# Nanobody substitutions against an Actinomycetes nucleotidyl transferase domain protein

The target was a polymerase nucleotidyl transferase domain-containing protein from Actinomycetes, possibly a single domain of it.

Target sequence: MPSVVSLDHEAISRVAERHGVAELSLFGSAAAGTSHHNSDVDSLVDFLPDRPDPLEDFCALRDDLSRILERDVDLVVKRAIRNPYFRDSALAQAEVVYVADV

Starting nanobody: EVQLVESGGGLVQPGGSLTLSCAASGFTLRGLTVAWYRQAPGKKRELVAGIREDDSTYYMDSVKGRFTISRDNAKNSVYLQMNSLRAEDTAVYYCATLYVGSYIGAIVWGQGTLVTVSS

Predicted starting complex, target first:
Amino acid sequence: MPSVVSLDHEAISRVAERHGVAELSLFGSAAAGTSHHNSDVDSLVDFLPDRPDPLEDFCALRDDLSRILERDVDLVVKRAIRNPYFRDSALAQAEVVYVADV
Amino acid sequence: EVQLVESGGGLVQPGGSLTLSCAASGFTLRGLTVAWYRQAPGKKRELVAGIREDDSTYYMDSVKGRFTISRDNAKNSVYLQMNSLRAEDTAVYYCATLYVGSYIGAIVWGQGTLVTVSS
């Protein structure tokens, strides 16, 4: 599925690498290409292991992605999802936009 | 309603000990990264210690050997044992975790518990 917004892949990659992202995906209305100007972007993230401050990585990544995409970003840590129906639905909709070189 | 509640703060003499508790309600802490932060007046909030999904732990350098973080899944709680307290440990202590509900994940913060270390 095509992306909802025009993606600056280089900027996304720099931010994801800076904050130790293993994989980043878009889902929901952002992935479907039907976003309005005041719609949030839904993102799934998986961080690399053993991050020294993983909650700071989350906050900083969310803020940096919001700046790049010029929208509020609803960031979801994939392994923190407890509801299996929501997880399966999000993964089915998700479009990967970054994978770490490891 | 999803919340974290800190407790156990108080006034203690230098060299003393306190145990802080972080209890979750409305969701389960099992398998989540939970961290303690602290904020002294006029300073930025800083990481103190955390416990990862696999129960591995991490600490800021100034508290290593003095503070211990632990998880009790049966009580849905995380603890911070603080020993050999110093005046510079005086701060409001917050616990935080990443929680994902039905739609959107968010950092859940507690309201904080005050620790004062003074003679």

All structures and binding outcomes described here were computed by a model, and none was measured.

## CDR3 at the target's Phe58 helix

The first candidate carried I107V in CDR3 (numbering is sequential along each chain). The binder's Ile107 lay against target Leu55, Phe58 and Cys59. The candidate ranked about level with the start, which remained the working design. Valine, one carbon smaller, kept Phe58 and Cys59 but lost Leu55, so that contact seemed dispensable.

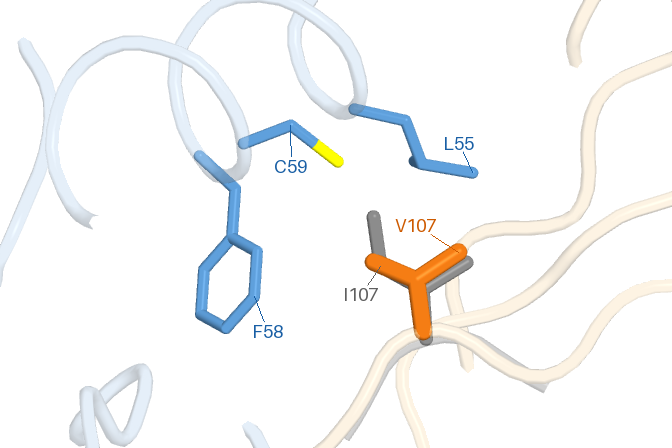
I107V beside target Leu55, Phe58 and Cys59, with the old side chain gray, the new one orange and target residues blue. Throughout, dashed lines are the polar contacts of just the one model drawn; the text follows the consensus of the predictions, so the two can differ.

## CDR1 near target Arg82

L32Q replaced a binder leucine that rested on target Arg82. The ranking hardly moved, and the substitution was not kept. Gln32 only grazed target Ala80 and Arg82, and binder Val100 lost its contact with Ala80. A hydrophobic side chain was apparently not essential here.

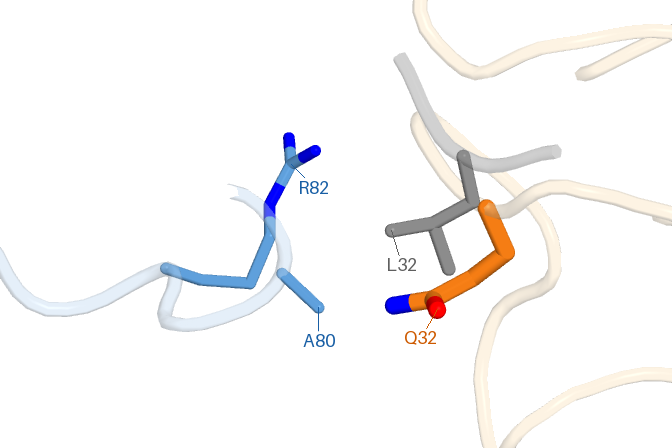
L32Q with target Ala80 and Arg82.

L32V exchanged the same leucine, the neighbor of target Arg82, for valine. This candidate ranked lower and could not be placed reliably on the target. Contacts therefore offer no explanation, though valine's branching next to the backbone may suit the loop less well than leucine or glutamine.

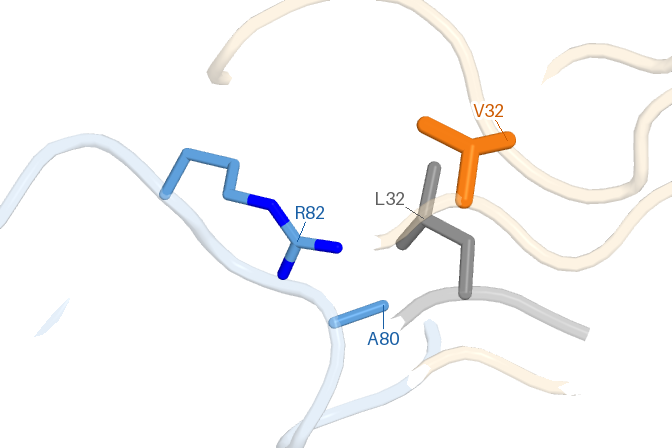
L32V with target Ala80 and Arg82.

## CDR3 along the target strand

G105S added a side chain where the binder's glycine had only brushed target Phe58, Leu75 and Val76. The candidate ranked far higher and became the working design. Ser105 settled against Phe58, formed a backbone-to-backbone hydrogen bond with Leu75 and hydrogen-bonded to the backbone of target Val77, while binder Leu98 lost touch with Val77. A small polar residue probably fastened the loop to the strand by satisfying its exposed backbone groups.

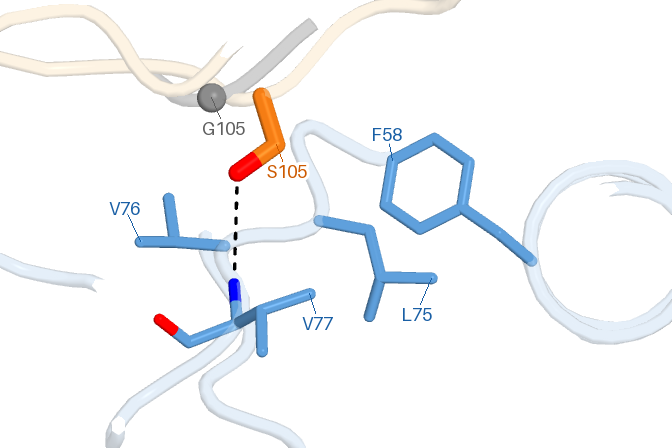
G105S with target Phe58, Leu75, Val76 and Val77.

## CDR2 and CDR3 at the target's loops and helices

R52K/Y103F altered two binder loops. Arg52 in CDR2 had lain against target Asp50 and hydrogen-bonded to the backbone of target Arg51, while Tyr103 in CDR3 met target Phe86. The pair was computed to be unfavorable. Phe103 still met Phe86, but Lys52 scarcely reached either partner. Lysine keeps the charge without arginine's broad hydrogen-bonding head, a plausible cause, although neither substitution was tested alone.

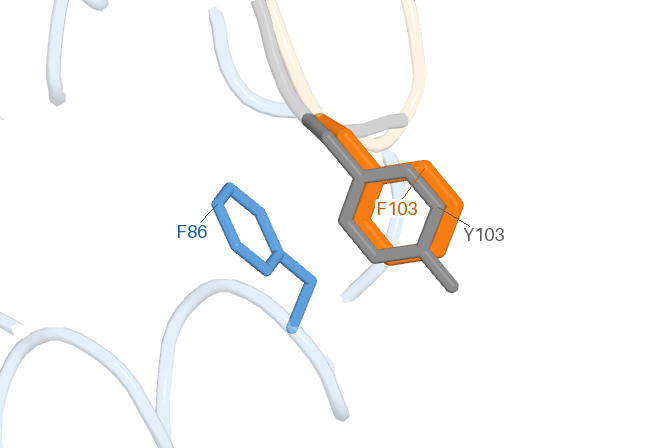
Y103F with target Phe86.

In L98V/I107T, both original binder residues touched target Phe58, and Ile107 also touched target Leu55 and Cys59. This candidate ranked far lower. Val98 retained Phe58, but Thr107 only skimmed target Phe58, Cys59 and Arg62, and binder Ser105 lost its backbone bond to target Leu75. Since valine had been tolerated at 107, the similarly sized threonine may have been too polar, though the shorter residue at 98 could share the blame.

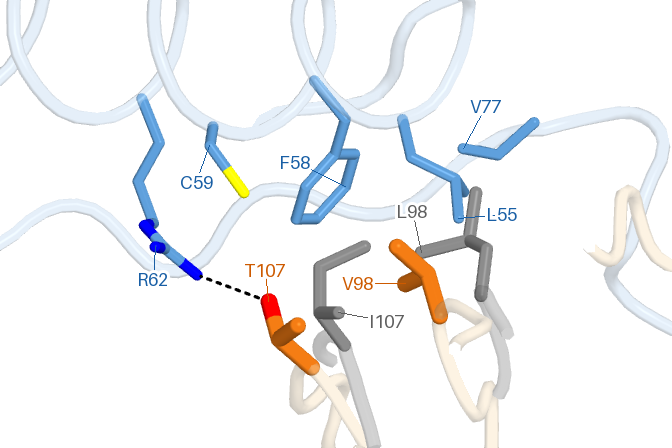
L98V/I107T with target Leu55, Phe58, Cys59, Arg62 and Val77.

S102D put a negative charge where the binder's serine lightly touched target Asn83 and Phe86. It was computed to be neutral and was left out. Asp102 rested against Asn83, and binder Leu98 gained contact with target Leu55, but these additions evidently counted for little.

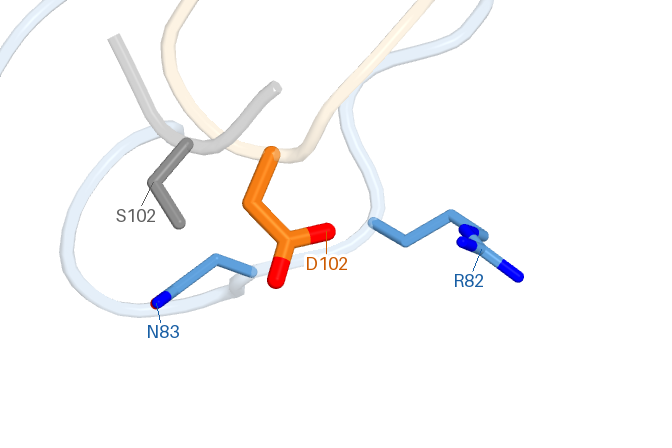
S102D with target Arg82 and Asn83.

R52F swapped in an aromatic ring for the binder arginine that engaged target Asp50 and the Arg51 backbone. The substitution was computed to be strongly unfavorable, and no dependable bound arrangement emerged. Phenylalanine offers neither positive charge nor a side-chain hydrogen bond, which probably made it a poor match for this polar loop.

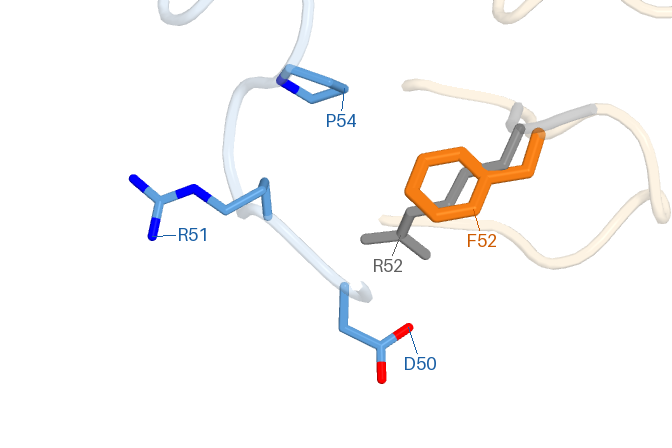
R52F, laid onto the earlier design's pose, with target Asp50, Arg51 and Pro54.

## CDR3 beside target Asp74

I104L rearranged the branching of a binder side chain that leaned on target Asp74. The candidate ranked about the same, so isoleucine stayed. Leu104 made only glancing contact with target Asp74, Leu75 and Val76, suggesting that a close fit here mattered little.

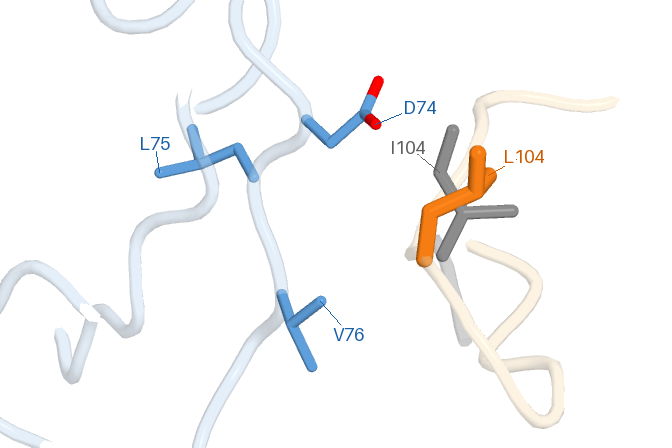
I104L with target Asp74, Leu75 and Val76.

## Around target Pro54 and Leu55

T33Y/S102D changed binder Thr33, which touched target Leu55, and Ser102, which grazed target Asn83 and Phe86. The ranking was essentially unchanged, and neither substitution was adopted. Tyr33 covered target Pro54 as well as Leu55, Asp102 hydrogen-bonded to Asn83, and binder Leu98 and Val100 picked up target Val77 and Ile81, respectively. However, binder Arg52 lost its hold on the target loop and binder Tyr58 left target Pro52, so gains and losses may have cancelled.

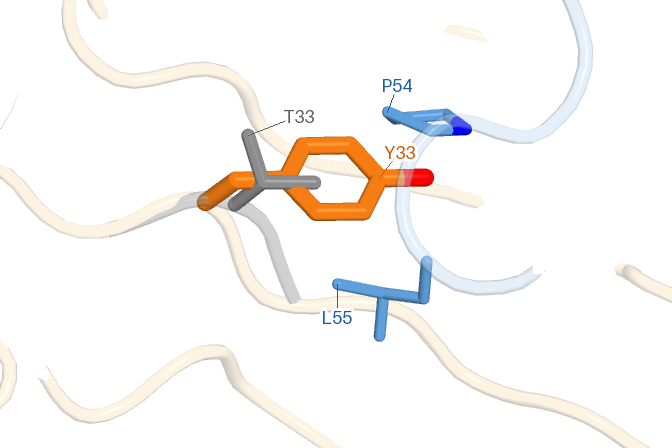
T33Y with target Pro54 and Leu55.

Y58F/L98Y removed the hydroxyl from binder Tyr58, which lay over target Pro52 and Pro54, and enlarged binder Leu98, next to target Phe58. The pair ranked lower. The new phenylalanine kept both prolines, while Tyr98 hydrogen-bonded to the Pro54 backbone and touched target Leu55, Phe58 and Val77. Yet binder Thr33 lost Leu55, and binder Ser105 traded its original strand bonds for a different bond to the target Leu75 backbone. The bulkier residue at 98 may have pushed CDR3 out of position, although its effect was not isolated.

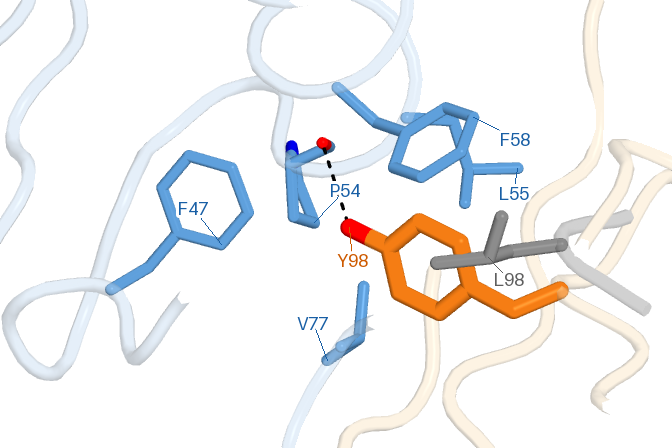
L98Y with target Phe47, Pro54, Leu55, Phe58 and Val77.

A96Y placed a large ring at the base of CDR3, where the binder's alanine had faint contact with target Leu55. The candidate ranked far lower. Its position on the target was uncertain, so the reason is conjecture, but there may have been no room for tyrosine.

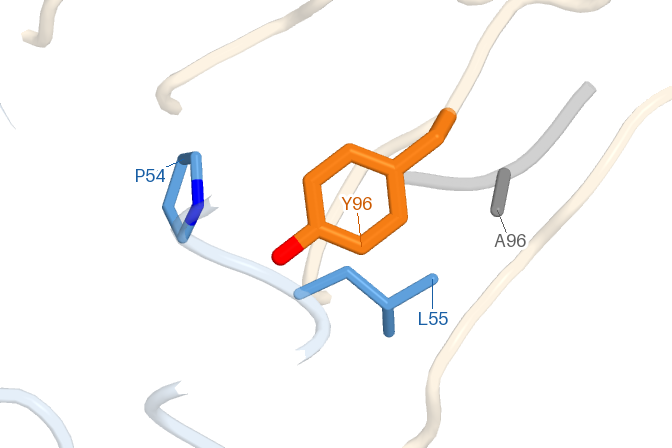
A96Y with target Pro54 and Leu55.

## CDR3 near target Ala80

V100H replaced a binder valine that sat against target Ala80. Computed to be favorable, it joined G105S in the working design. His100 reached target Val77 as well as Ala80, and a salt bridge appeared between binder Glu53 and target Arg79. The larger, flat ring may have spanned this surface better, with the salt bridge a possible indirect benefit.

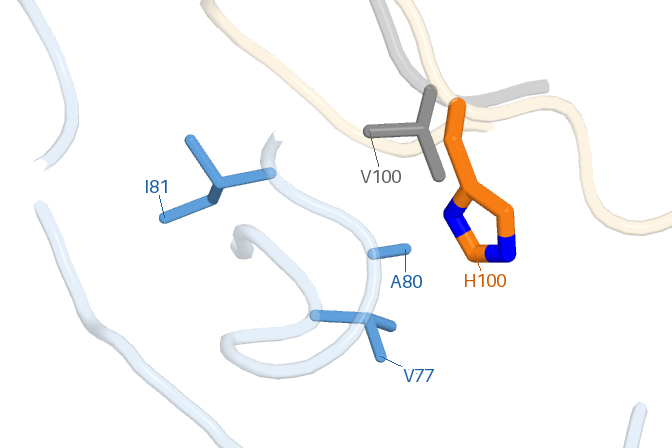
V100H with target Val77, Ala80 and Ile81.

## The target's prolines, Asp74 and Phe86

Y58R/I104H changed the binder tyrosine over target Pro52 and Pro54 together with the isoleucine on target Asp74. This candidate ranked lower than the new working design. Arg58 touched Pro52 and hydrogen-bonded to its backbone but gave up Pro54, while His104 only brushed target Leu75 and Val76. Aromatic rings fit well against proline, so losing the tyrosine may have mattered, though the histidine could also have contributed.

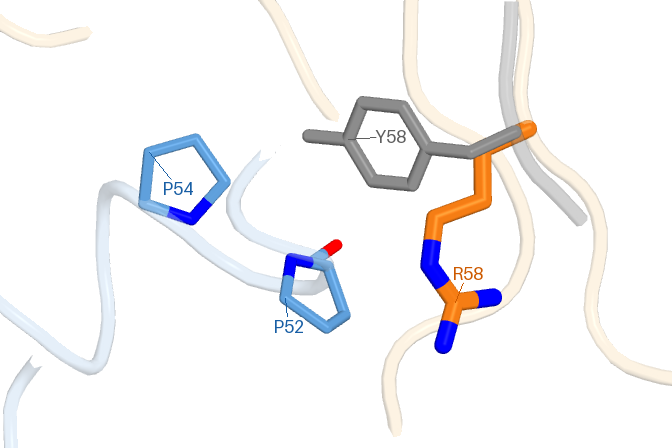
Y58R with target Pro52 and Pro54.

S102D was then made with His100 in place, where binder Ser102 had only marginal contact with target Phe86. It made no appreciable difference to the ranking, and serine stayed. Asp102 was just as loosely engaged with Phe86, as might be expected at the rim of an interface.

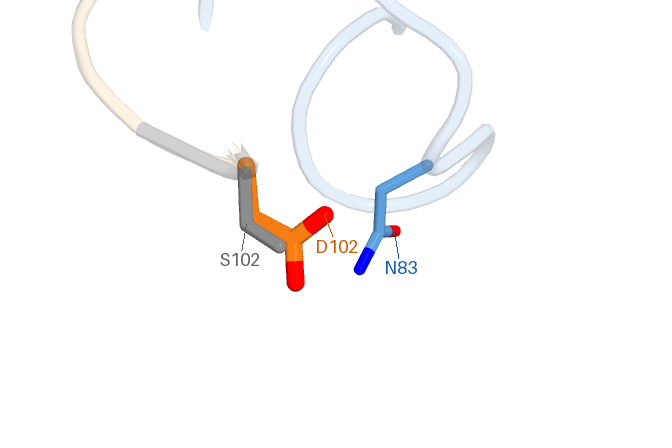
S102D with target Asn83.

## CDR3 and CDR1 around the Phe58 helix

I107V was also repeated on this working design, whose Ile107 still met target Leu55, Phe58 and Cys59. The candidate ranked about level and was not carried forward. Valine again kept Phe58 and Cys59 and gave up Leu55 at no evident cost.

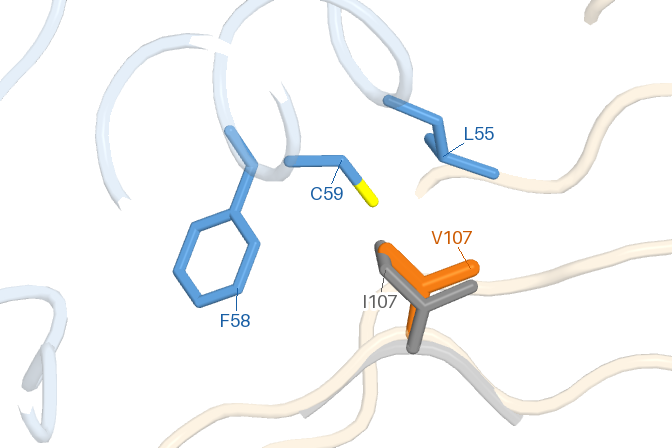
I107V with target Leu55, Phe58 and Cys59.

V34T/I107V combined that shortening, beside the same helix residues, with a substitution at binder Val34 in CDR1, which had no persistent target contact. The pair ranked higher and became the working design. Thr34 made no lasting contact either, but Val107 now reached target Leu55 along with Phe58 and Cys59, and binder Thr33 gained target Pro54. Because I107V alone had been neutral, the gain probably came from V34T, by itself or in concert with Val107, perhaps through a small shift in CDR1.

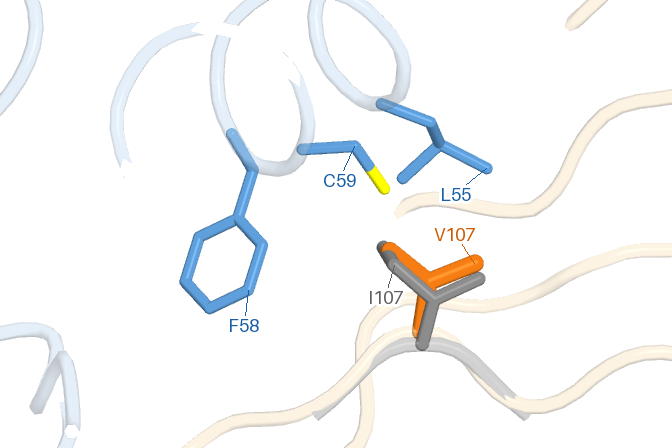
I107V, from V34T/I107V, with target Leu55, Phe58 and Cys59.

## The whole interface

The best design overall carried V34T/V100H/G105S/I107V. It ranked far higher than the start, and its interface was predicted with confidence.

Final nanobody: EVQLVESGGGLVQPGGSLTLSCAASGFTLRGLTTAWYRQAPGKKRELVAGIREDDSTYYMDSVKGRFTISRDNAKNSVYLQMNSLRAEDTAVYYCATLYHGSYISAVVWGQGTLVTVSS

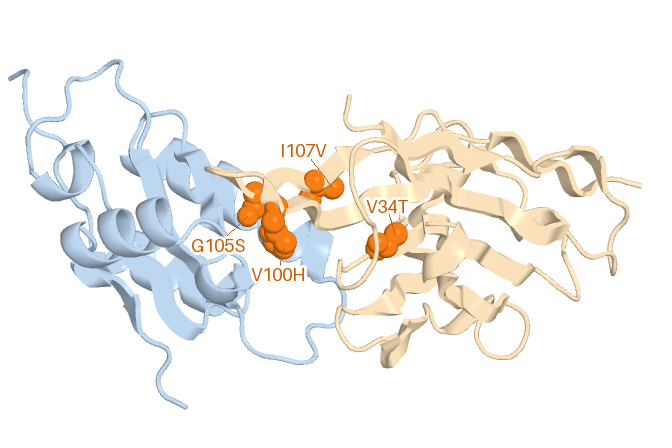
The final complex, with the target pale blue, the binder pale orange and side chains that differ from the start as orange spheres.

The predictions favored a binder that hydrogen-bonds to the target strand and covers the neighboring helix with modest hydrophobic side chains. Serine at binder position 105 gave the largest gain, engaging the backbone of target Leu75 and Val77, and histidine at 100 did better than valine beside target Val77 and Ala80. Binder Leu98, with valine or isoleucine at 107, covered target Phe58. Threonine at 34, paired with Val107, appeared to help from outside the contact surface.

At the target's Asp50 to Pro54 stretch, the favored designs kept binder Arg52 for hydrogen bonding and an aromatic ring at 58 over the prolines. Framework Tyr37 and Leu47 met target Asp53, and binder Glu53 paired with target Arg79, though none of these was varied. Binder position 102 accepted aspartate, and 104 accepted leucine, without benefit.

The predictions argued against valine at binder position 32, phenylalanine at 52 and tyrosine at 96. Lysine at 52, arginine at 58, a resized residue at 98 and threonine at 107 were suspect too, but were seen only in pairs. Both candidates that disturbed the strand bonds of binder Ser105 ranked lower, even the one that gained contacts elsewhere.